# Mutating a minibinder against the ferric uptake regulation protein

The target was the bacterial ferric uptake regulation protein.

Target sequence: MNDFTKILRNHKLRPTQQRVSLGKLLFGKGNRHVTAEILKHESDDENLKVSQATVYNVLNDFYNVGLLTKVNIDNDKTWYDTNVEHHYHIFNEKNSELVDLKPSEIDIKIPKKLSKDLIKKIDLVVKI

Starting minibinder sequence: NRRQRRQARKRRMLMRLLARAAGELGMTVEEALEDDKVVDYMLEVVLSDSEEDEEDVFRVLMEILKERLQQ

The two are predicted to dock like this:
Amino acid sequence: MNDFTKILRNHKLRPTQQRVSLGKLLFGKGNRHVTAEILKHESDDENLKVSQATVYNVLNDFYNVGLLTKVNIDNDKTWYDTNVEHHYHIFNEKNSELVDLKPSEIDIKIPKKLSKDLIKKIDLVVKI
Amino acid sequence: NRRQRRQARKRRMLMRLLARAAGELGMTVEEALEDDKVVDYMLEVVLSDSEEDEEDVFRVLMEILKERLQQ
Repeated sequence: MNDFTKILRNHKLRPTQQRVSLGKLLFGKGNRHVTAEILKHESDDENLKVSQATVYNVLNDFYNVGLLTKVNIDNDKTWYDTNVEHHYHIFNEKNSELVDLKPSEIDIKIPKKLSKDLIKKIDLVVKI
Repeated sequence: NRRQRRQARKRRMLMRLLARAAGELGMTVEEALEDDKVVDYMLEVVLSDSEEDEEDVFRVLMEILKERLQQ
């Protein structure tokens, strides 16, 4: 992604050097899932010299403007997903691997007593 | 050694900022420490070699604690 500065502006985020650098790192590897710890480690490998708090704040800034979604898997870490289109997840507890699951790949029965018009969101994680 | 002194300084900073954040949200420090995401973040900060801006850390702690209160 050669002009992440424009993407930030289009999402009404000031394109600070830290946002641009972390954004290029995060989104330059295709669709994936990260925690702040994973992205911090990658930033250290690239010598970006960003603090732990900067990584968390940039990820949350991206989430708040719609560049990322959050996936709640466990109590001690927030997972962020670069694929913001509606989908579900499979989490392998043995190796901590998080994989996308398309809505078309699973059937969910909505109880008749629940109006579909009232549903704001369905989140689904299949743990294996 | 120098690494241990930096970690000790970070622990003191984190506890001060946690107390400030918890106080603003009407909870005790003990209640805030029950949040596994708070503890995990604080550990990541202590173990990191990076220097931290105190207001940036405070913002992270507030965000994590606010998210817990919404659940």

Every structure and every effect on binding described here came from computation, and none was measured in an experiment.

## Lys37 to Leu and Asp56 to His

The first design paired Lys37 to Leu, in the binder's third helix, with Asp56 to His, in its fourth. Lys37 had rested against the target's Asn75 and Asp76 and hydrogen-bonded to Thr78, while the backbone of Asp56 had bonded to target Asn57.

Following these mutations, the complex was predicted to be far less stable, so the starting design remained the current lead. The binder sat differently, with Leu37 against target Gln52, Ala53 and Tyr56, and His56 hydrogen-bonded to target Asn60, Lys70 and Tyr80. These new contacts apparently could not make up for the original arrangement.

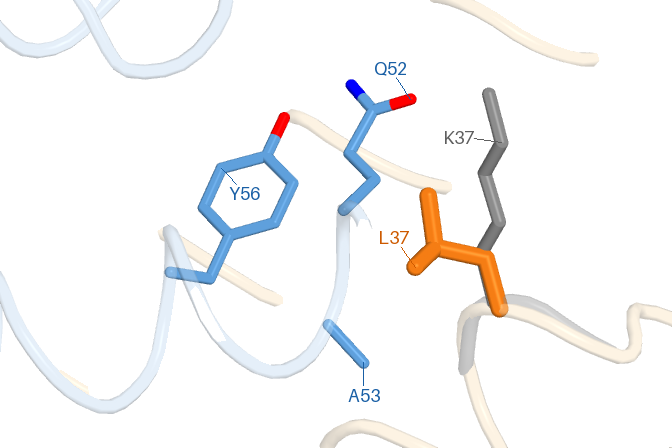
Lys37 to Leu near target Gln52, Ala53 and Tyr56, with the old binder overlaid on the new pose (old side chain gray, new orange, target residues blue). Throughout, dashed lines are the polar contacts of just the one model drawn; the description keeps to bonds found in a majority of the models.

## Asp36 to Pro

Next came Asp36 to Pro, in the third helix, where the aspartate had touched Asn75 and Asp76 on a target loop.

Relative to the current lead, this mutation strengthened the predicted association, and it was carried forward. Proline kept the same neighbors, so the contacts did not explain the gain. It may have helped by stiffening the backbone or removing a negative charge near target Asp76.

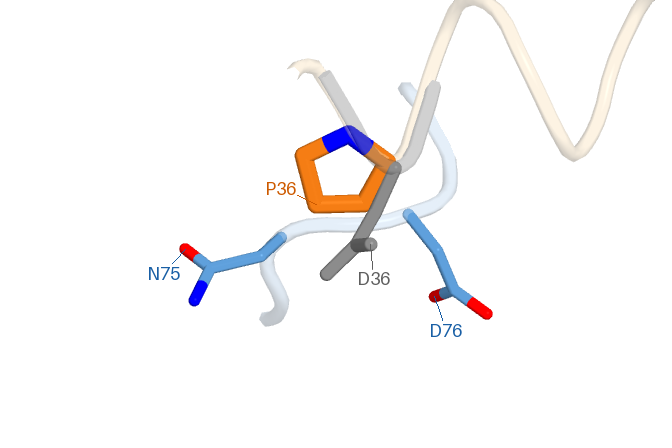
Asp36 to Pro beside target Asn75 and Asp76.

## Glu44 to Lys

Glu44 to Lys reversed a charge in the third helix. The glutamate had touched target Gln52 and formed a salt bridge with target Lys77, but also lay near the target's negative Glu37.

The computed outcome for engagement of the target was a large loss. The binder could not be placed reliably. In this background, giving up the bridge to Lys77 may have cost more than relieving the repulsion returned.

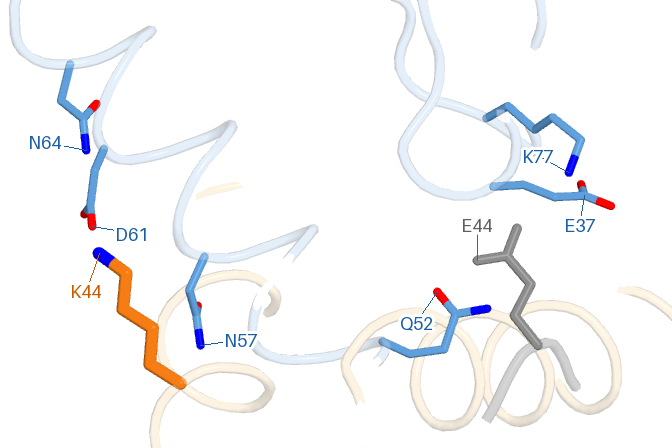
Glu44 to Lys, overlaid on the earlier pose, near target Glu37, Gln52 and Lys77.

## Pro36 to Thr and Lys37 to Thr

This design combined Pro36 to Thr with Lys37 to Thr. Both old residues had leaned on target Asn75 and Asp76, and the lysine had also bonded to target Thr78.

I'd call the pair a heavy loser for predicted binding. No dependable arrangement emerged. Threonine is a poor helix former and lacks lysine's reach, so either mutation could have been responsible.

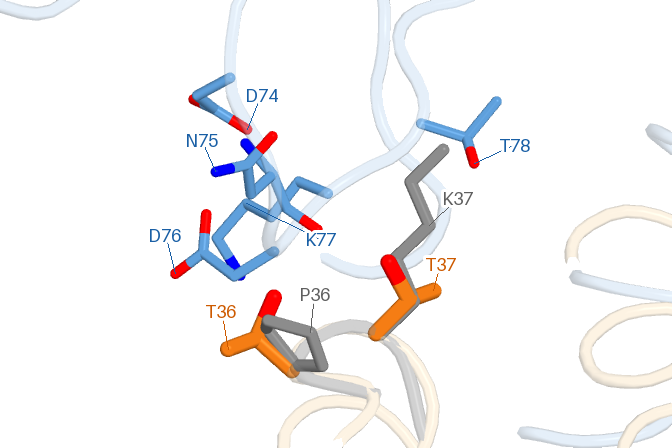
Pro36 to Thr and Lys37 to Thr, overlaid on the earlier pose, along target Asp74 through Thr78.

## Asp40 to Leu

Asp40 to Leu removed a third-helix charge that had sat against the target's like-charged Asp76 while bridging to its Lys77.

With leucine there, the binder was expected to bind far less readily, and its position became uncertain. My inference is that a hydrophobic side chain was poorly suited to a spot between charged residues.

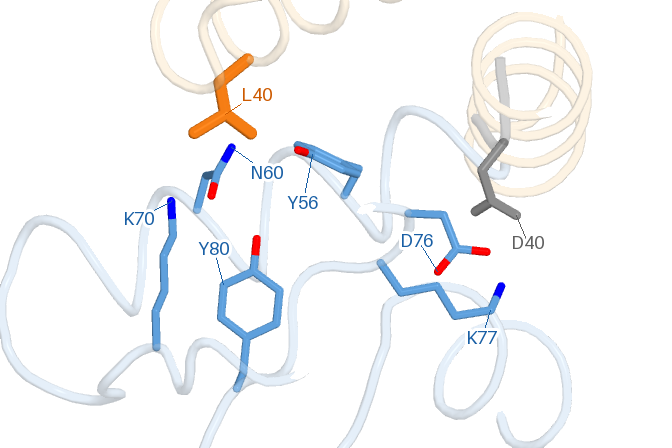
Asp40 to Leu, overlaid on the earlier pose, near target Tyr56, Asp76 and Lys77.

## Glu51 to Val and Glu52 to Trp

Glu51 to Val and Glu52 to Trp altered the loop between the binder's third and fourth helices. Glu51 had only grazed target Ser51, whereas Glu52 had hydrogen-bonded to that serine and to the backbone of target Gln52 and Ala53.

Once both were introduced, the design became a far weaker binder in the prediction, with no convincing fit. Tryptophan cannot accept hydrogen bonds as a carboxylate does, which made it a plausible cause, although valine may have contributed.

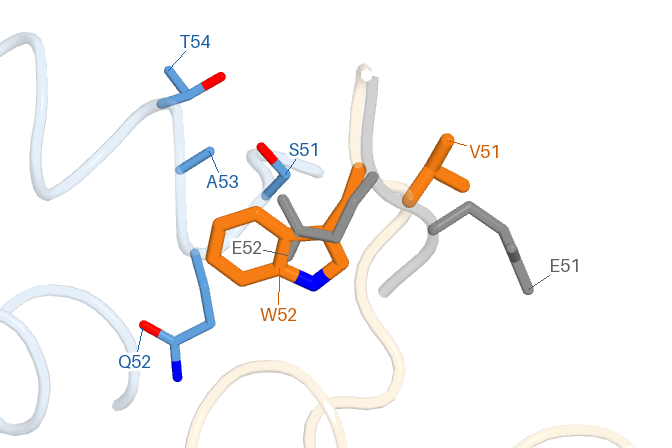
Glu51 to Val and Glu52 to Trp, overlaid on the earlier pose, beside target Ser51 through Thr54.

## Pro36 to Arg

Pro36 to Arg put a long, positive side chain where proline had met target Asn75 and Asp76.

After this mutation, the modelled complex was less stable. Arginine formed a salt bridge with Asp76 but lost touch with Asn75. That suggested proline's compact, rigid shape mattered more here than pairing charges.

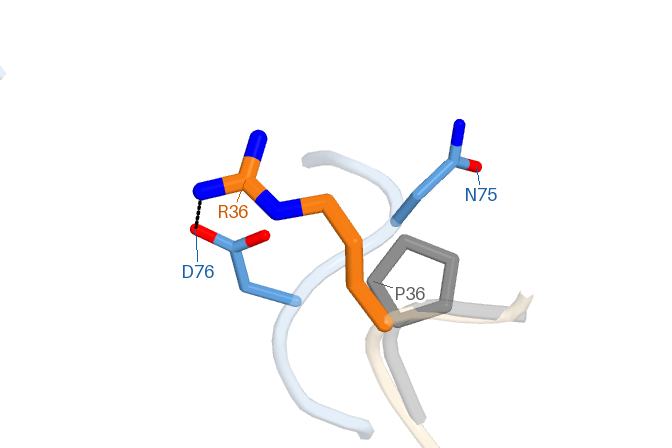
Pro36 to Arg beside target Asn75 and Asp76.

## Lys37 to His and Ser50 to His

Lys37 to His came together with Ser50 to His. The lysine had contacted target Asn75, Asp76 and Thr78, while the serine, in the binder's loop, had hydrogen-bonded to target Lys40 and touched target Ser51.

Compared with the current lead, the pair greatly weakened the computed association. There was no trustworthy structure to inspect, but histidine may have been too short at position 37, too bulky at position 50, or both.

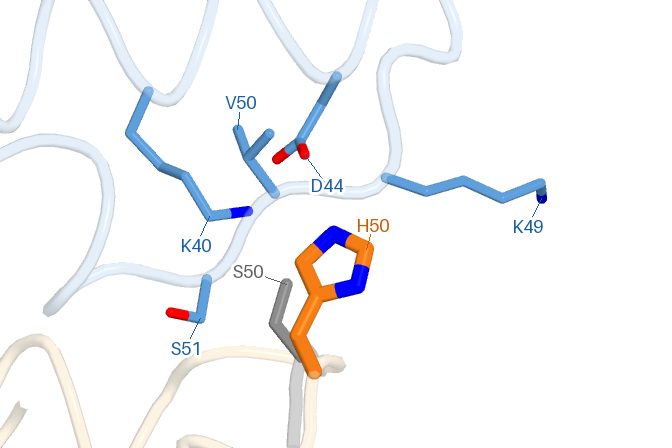
Ser50 to His, overlaid on the earlier pose, near target Lys40, Val50 and Ser51.

## Tyr41 to Met and Ser50 to Phe

The next design carried Tyr41 to Met and Ser50 to Phe. In the current lead, Tyr41 reached from the third helix to target Gln52, and Ser50 bonded to target Lys40.

The result for predicted engagement was a steep loss, and the binder found no clear seat. An aromatic ring had disappeared from one site and a small hydrogen-bonding group from the other, and either could have mattered.

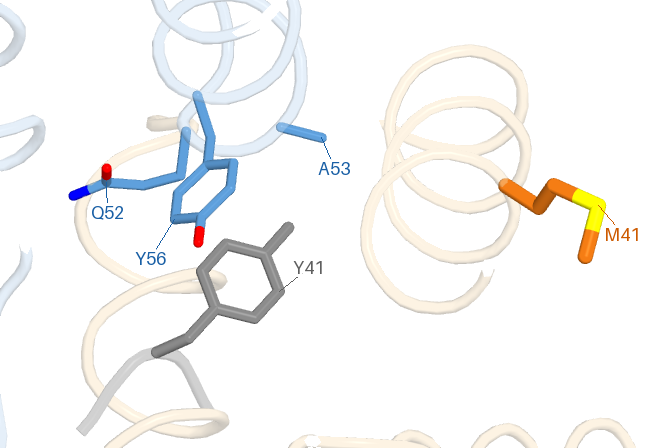
Tyr41 to Met, overlaid on the earlier pose, near target Gln52, Ala53 and Tyr56.

## Ser50 to Phe and Asp56 to His

Ser50 to Phe was then paired with Asp56 to His, replacing residues that had bonded to target Lys40 and Asn57, respectively.

I'd call this one a loser by a wide margin for modelled binding. Its placement was unresolved. Both mutations had appeared in other poor designs, but neither had been tried alone, so I could not divide the blame.

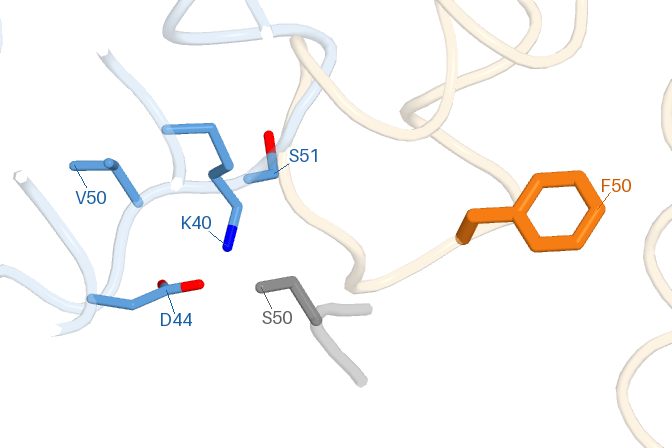
Ser50 to Phe, overlaid on the earlier pose, near target Lys40, Asp44, Val50 and Ser51.

## Asp56 to Arg

Asp56 to Arg changed only the residue whose backbone had bonded to target Asn57.

Carrying arginine, the binder was predicted to bind much less readily, and no reliable complex appeared. A backbone bond did not explain such dependence on the side chain. Perhaps aspartate's small size or negative charge helped the fourth helix sit close to the target.

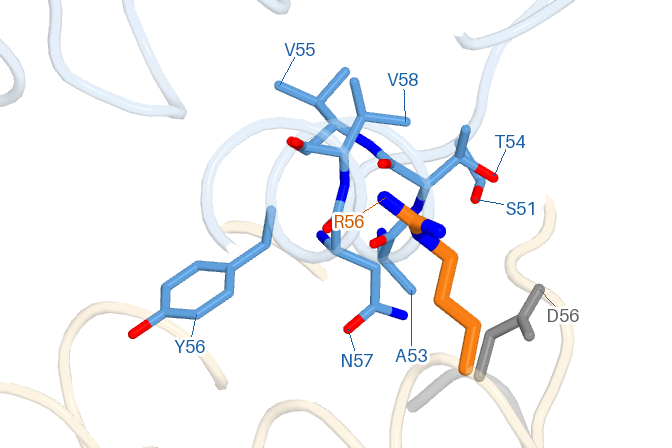
Asp56 to Arg, overlaid on the earlier pose, near target Ala53, Thr54 and Asn57.

## Glu52 to Asp

Glu52 to Asp shortened the loop side chain that had bonded to target Ser51 and the backbone of target Gln52 and Ala53.

Once aspartate was in, the design became a weaker predicted binder. The hydrogen bonds survived, but the residue now rested on target Ala53 instead of Gln52, and binder Asp40 no longer lay against target Asp76. Keeping those bonds with a shorter reach probably shifted the binder.

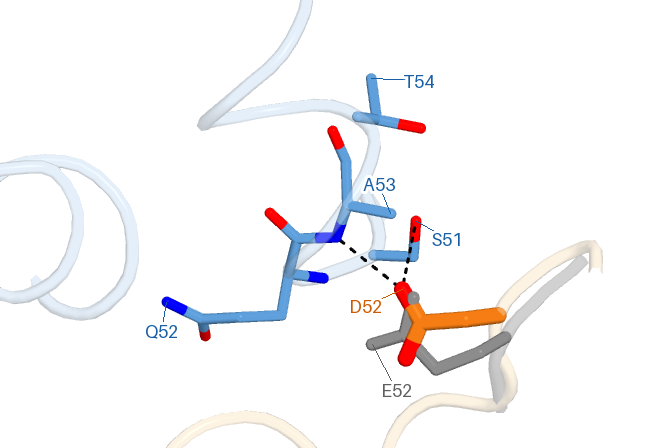
Glu52 to Asp beside target Ser51, Gln52, Ala53 and Thr54.

## Arg59 to Pro

Arg59 to Pro replaced a fourth-helix residue that had lain against target Asn57 and formed a salt bridge with target Asp61.

Following this mutation, the computed complex was far less stable, with no well-defined geometry. Proline could not supply the bridge and probably disrupted the helix as well.

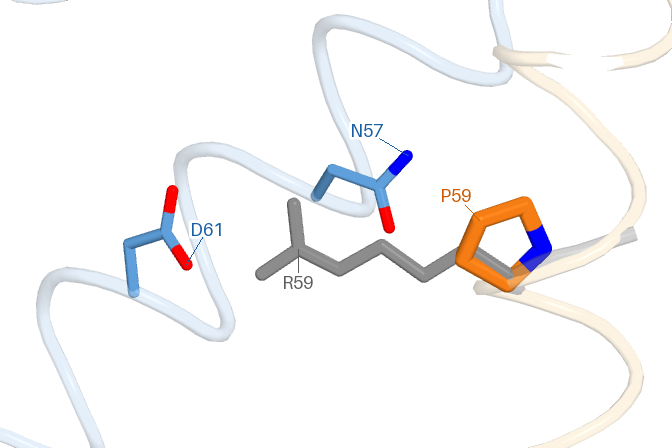
Arg59 to Pro, overlaid on the earlier pose, near target Asn57 and Asp61.

## Ser50 to Val and Arg59 to Asp

Ser50 to Val and Arg59 to Asp changed the binder's partners for target Lys40 and Asp61, respectively.

Against the current lead, these mutations weakened the predicted association. The new valine touched target Val50 and Ser51, and binder Ser48 took over the bond to Lys40, but Asp59 found no lasting partner. Binder Glu44 also lost its bridge to target Lys77, and binder Asp56 its bond to target Asn57. Repulsion from Asp61 may have contributed, although neither mutation was isolated.

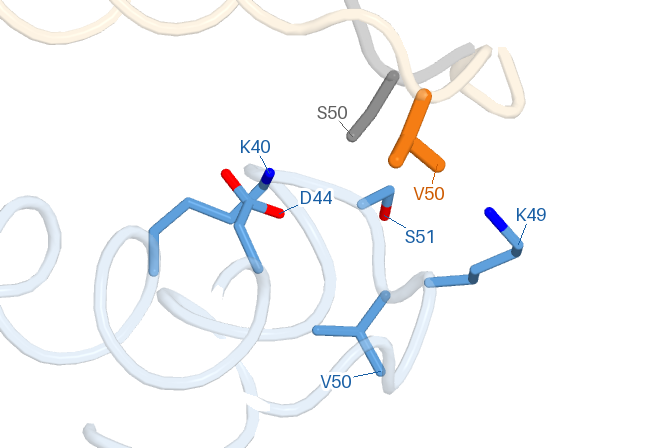
Ser50 to Val near target Lys40, Val50 and Ser51.

## Glu63 to Asn

Glu63 to Asn neutralized a fourth-helix residue that had only brushed target Asn60.

The outcome for modelled engagement was an improvement, and this design, retaining Pro36, became the current lead. Asn63 made only glancing contact with target Asn57 and Asn60. Elsewhere, binder Tyr41 left target Gln52, and binder Arg59 came near the target's like-charged Arg19. None of that explained the gain, though removing a negative charge in the region of target Asp61 may have helped.

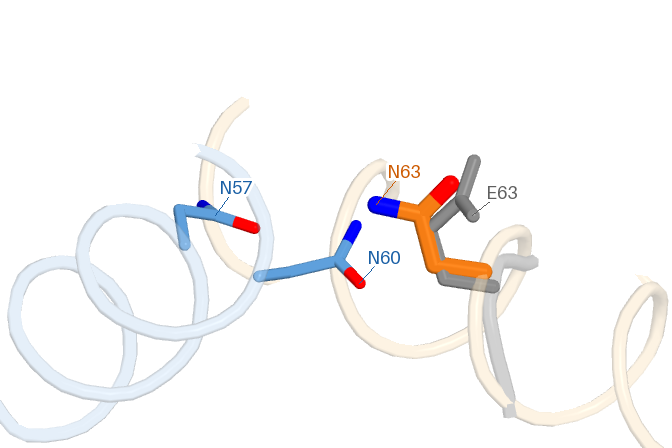
Glu63 to Asn beside target Asn57 and Asn60.

## Tyr41 to Phe and Glu44 to Lys

Tyr41 to Phe was combined with Glu44 to Lys. In the current lead, Tyr41 lay against target Ala53 and Tyr56. Glu44 touched target Gln52 and sat near target Glu37, without its earlier bridge to target Lys77.

I'd call this pair a winner for predicted binding, and both mutations were kept. Phe41 preserved the ring's contacts, and Lys44 formed a salt bridge with Glu37. Binder Lys37 gained contact with target Lys77 and binder Ser48 with target Gln52, although binder Asp40 lost its bridge to Lys77.

Turning repulsion into attraction seemed a natural explanation, yet the same lysine had fared very badly earlier. Its effect apparently depended on Phe41, Asn63 or both, so neither new mutation could take sole credit.

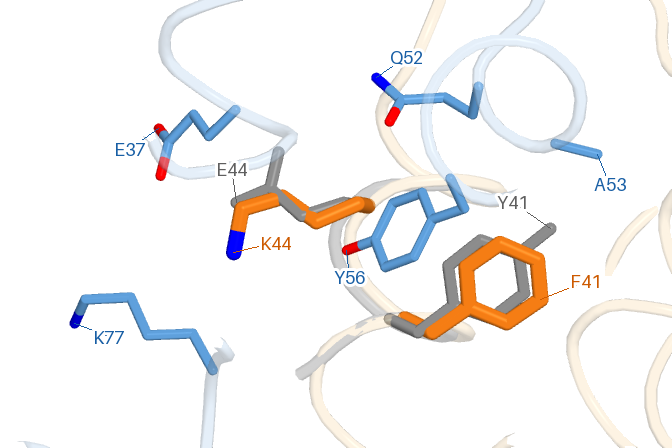
Tyr41 to Phe and Glu44 to Lys near target Glu37, Gln52, Ala53, Tyr56 and Lys77.

## The resulting design and the target's preferences

The best design carried Asp36 to Pro, Tyr41 to Phe, Glu44 to Lys and Glu63 to Asn, and was predicted to bind far better than the start.

Final sequence: NRRQRRQARKRRMLMRLLARAAGELGMTVEEALEDPKVVDFMLKVVLSDSEEDEEDVFRVLMNILKERLQQ

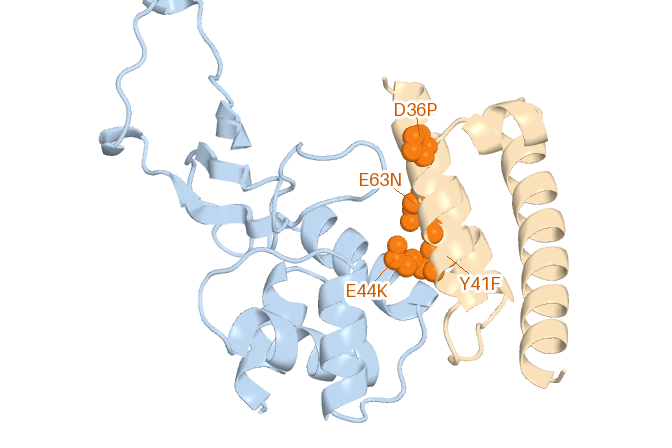
The whole final complex, with the target pale blue, the binder pale orange and side chains that differ from the start as orange spheres.

So what did this target want? Along the binder's third helix, the predictions favored proline at 36, lysine at 37 and aspartate at 40, facing the target loop from Asn75 to Thr78. An aromatic ring at 41 joined binder Val60 against target Ala53 and Tyr56. Lysine at 44 paired with target Glu37, but was favored only alongside Phe41 and Asn63.

In the binder's loop, the predictions favored a small, polar serine at 50 for target Lys40, and glutamate's full reach at 52 for target Ser51 and the adjoining backbone. In the fourth helix, they favored aspartate at 56, arginine at 59 opposite target Asp61, and neutral asparagine at 63. Binder Glu67 bridged to target Lys70, although it, like Val60, was never varied.

The mutations to avoid, on these predictions, were arginine at 36 or 56, leucine at 40, a shorter acid at 52 and proline at 59. Larger residues at 50 and replacements for Lys37 also looked unfavorable, though that evidence came only from paired mutations.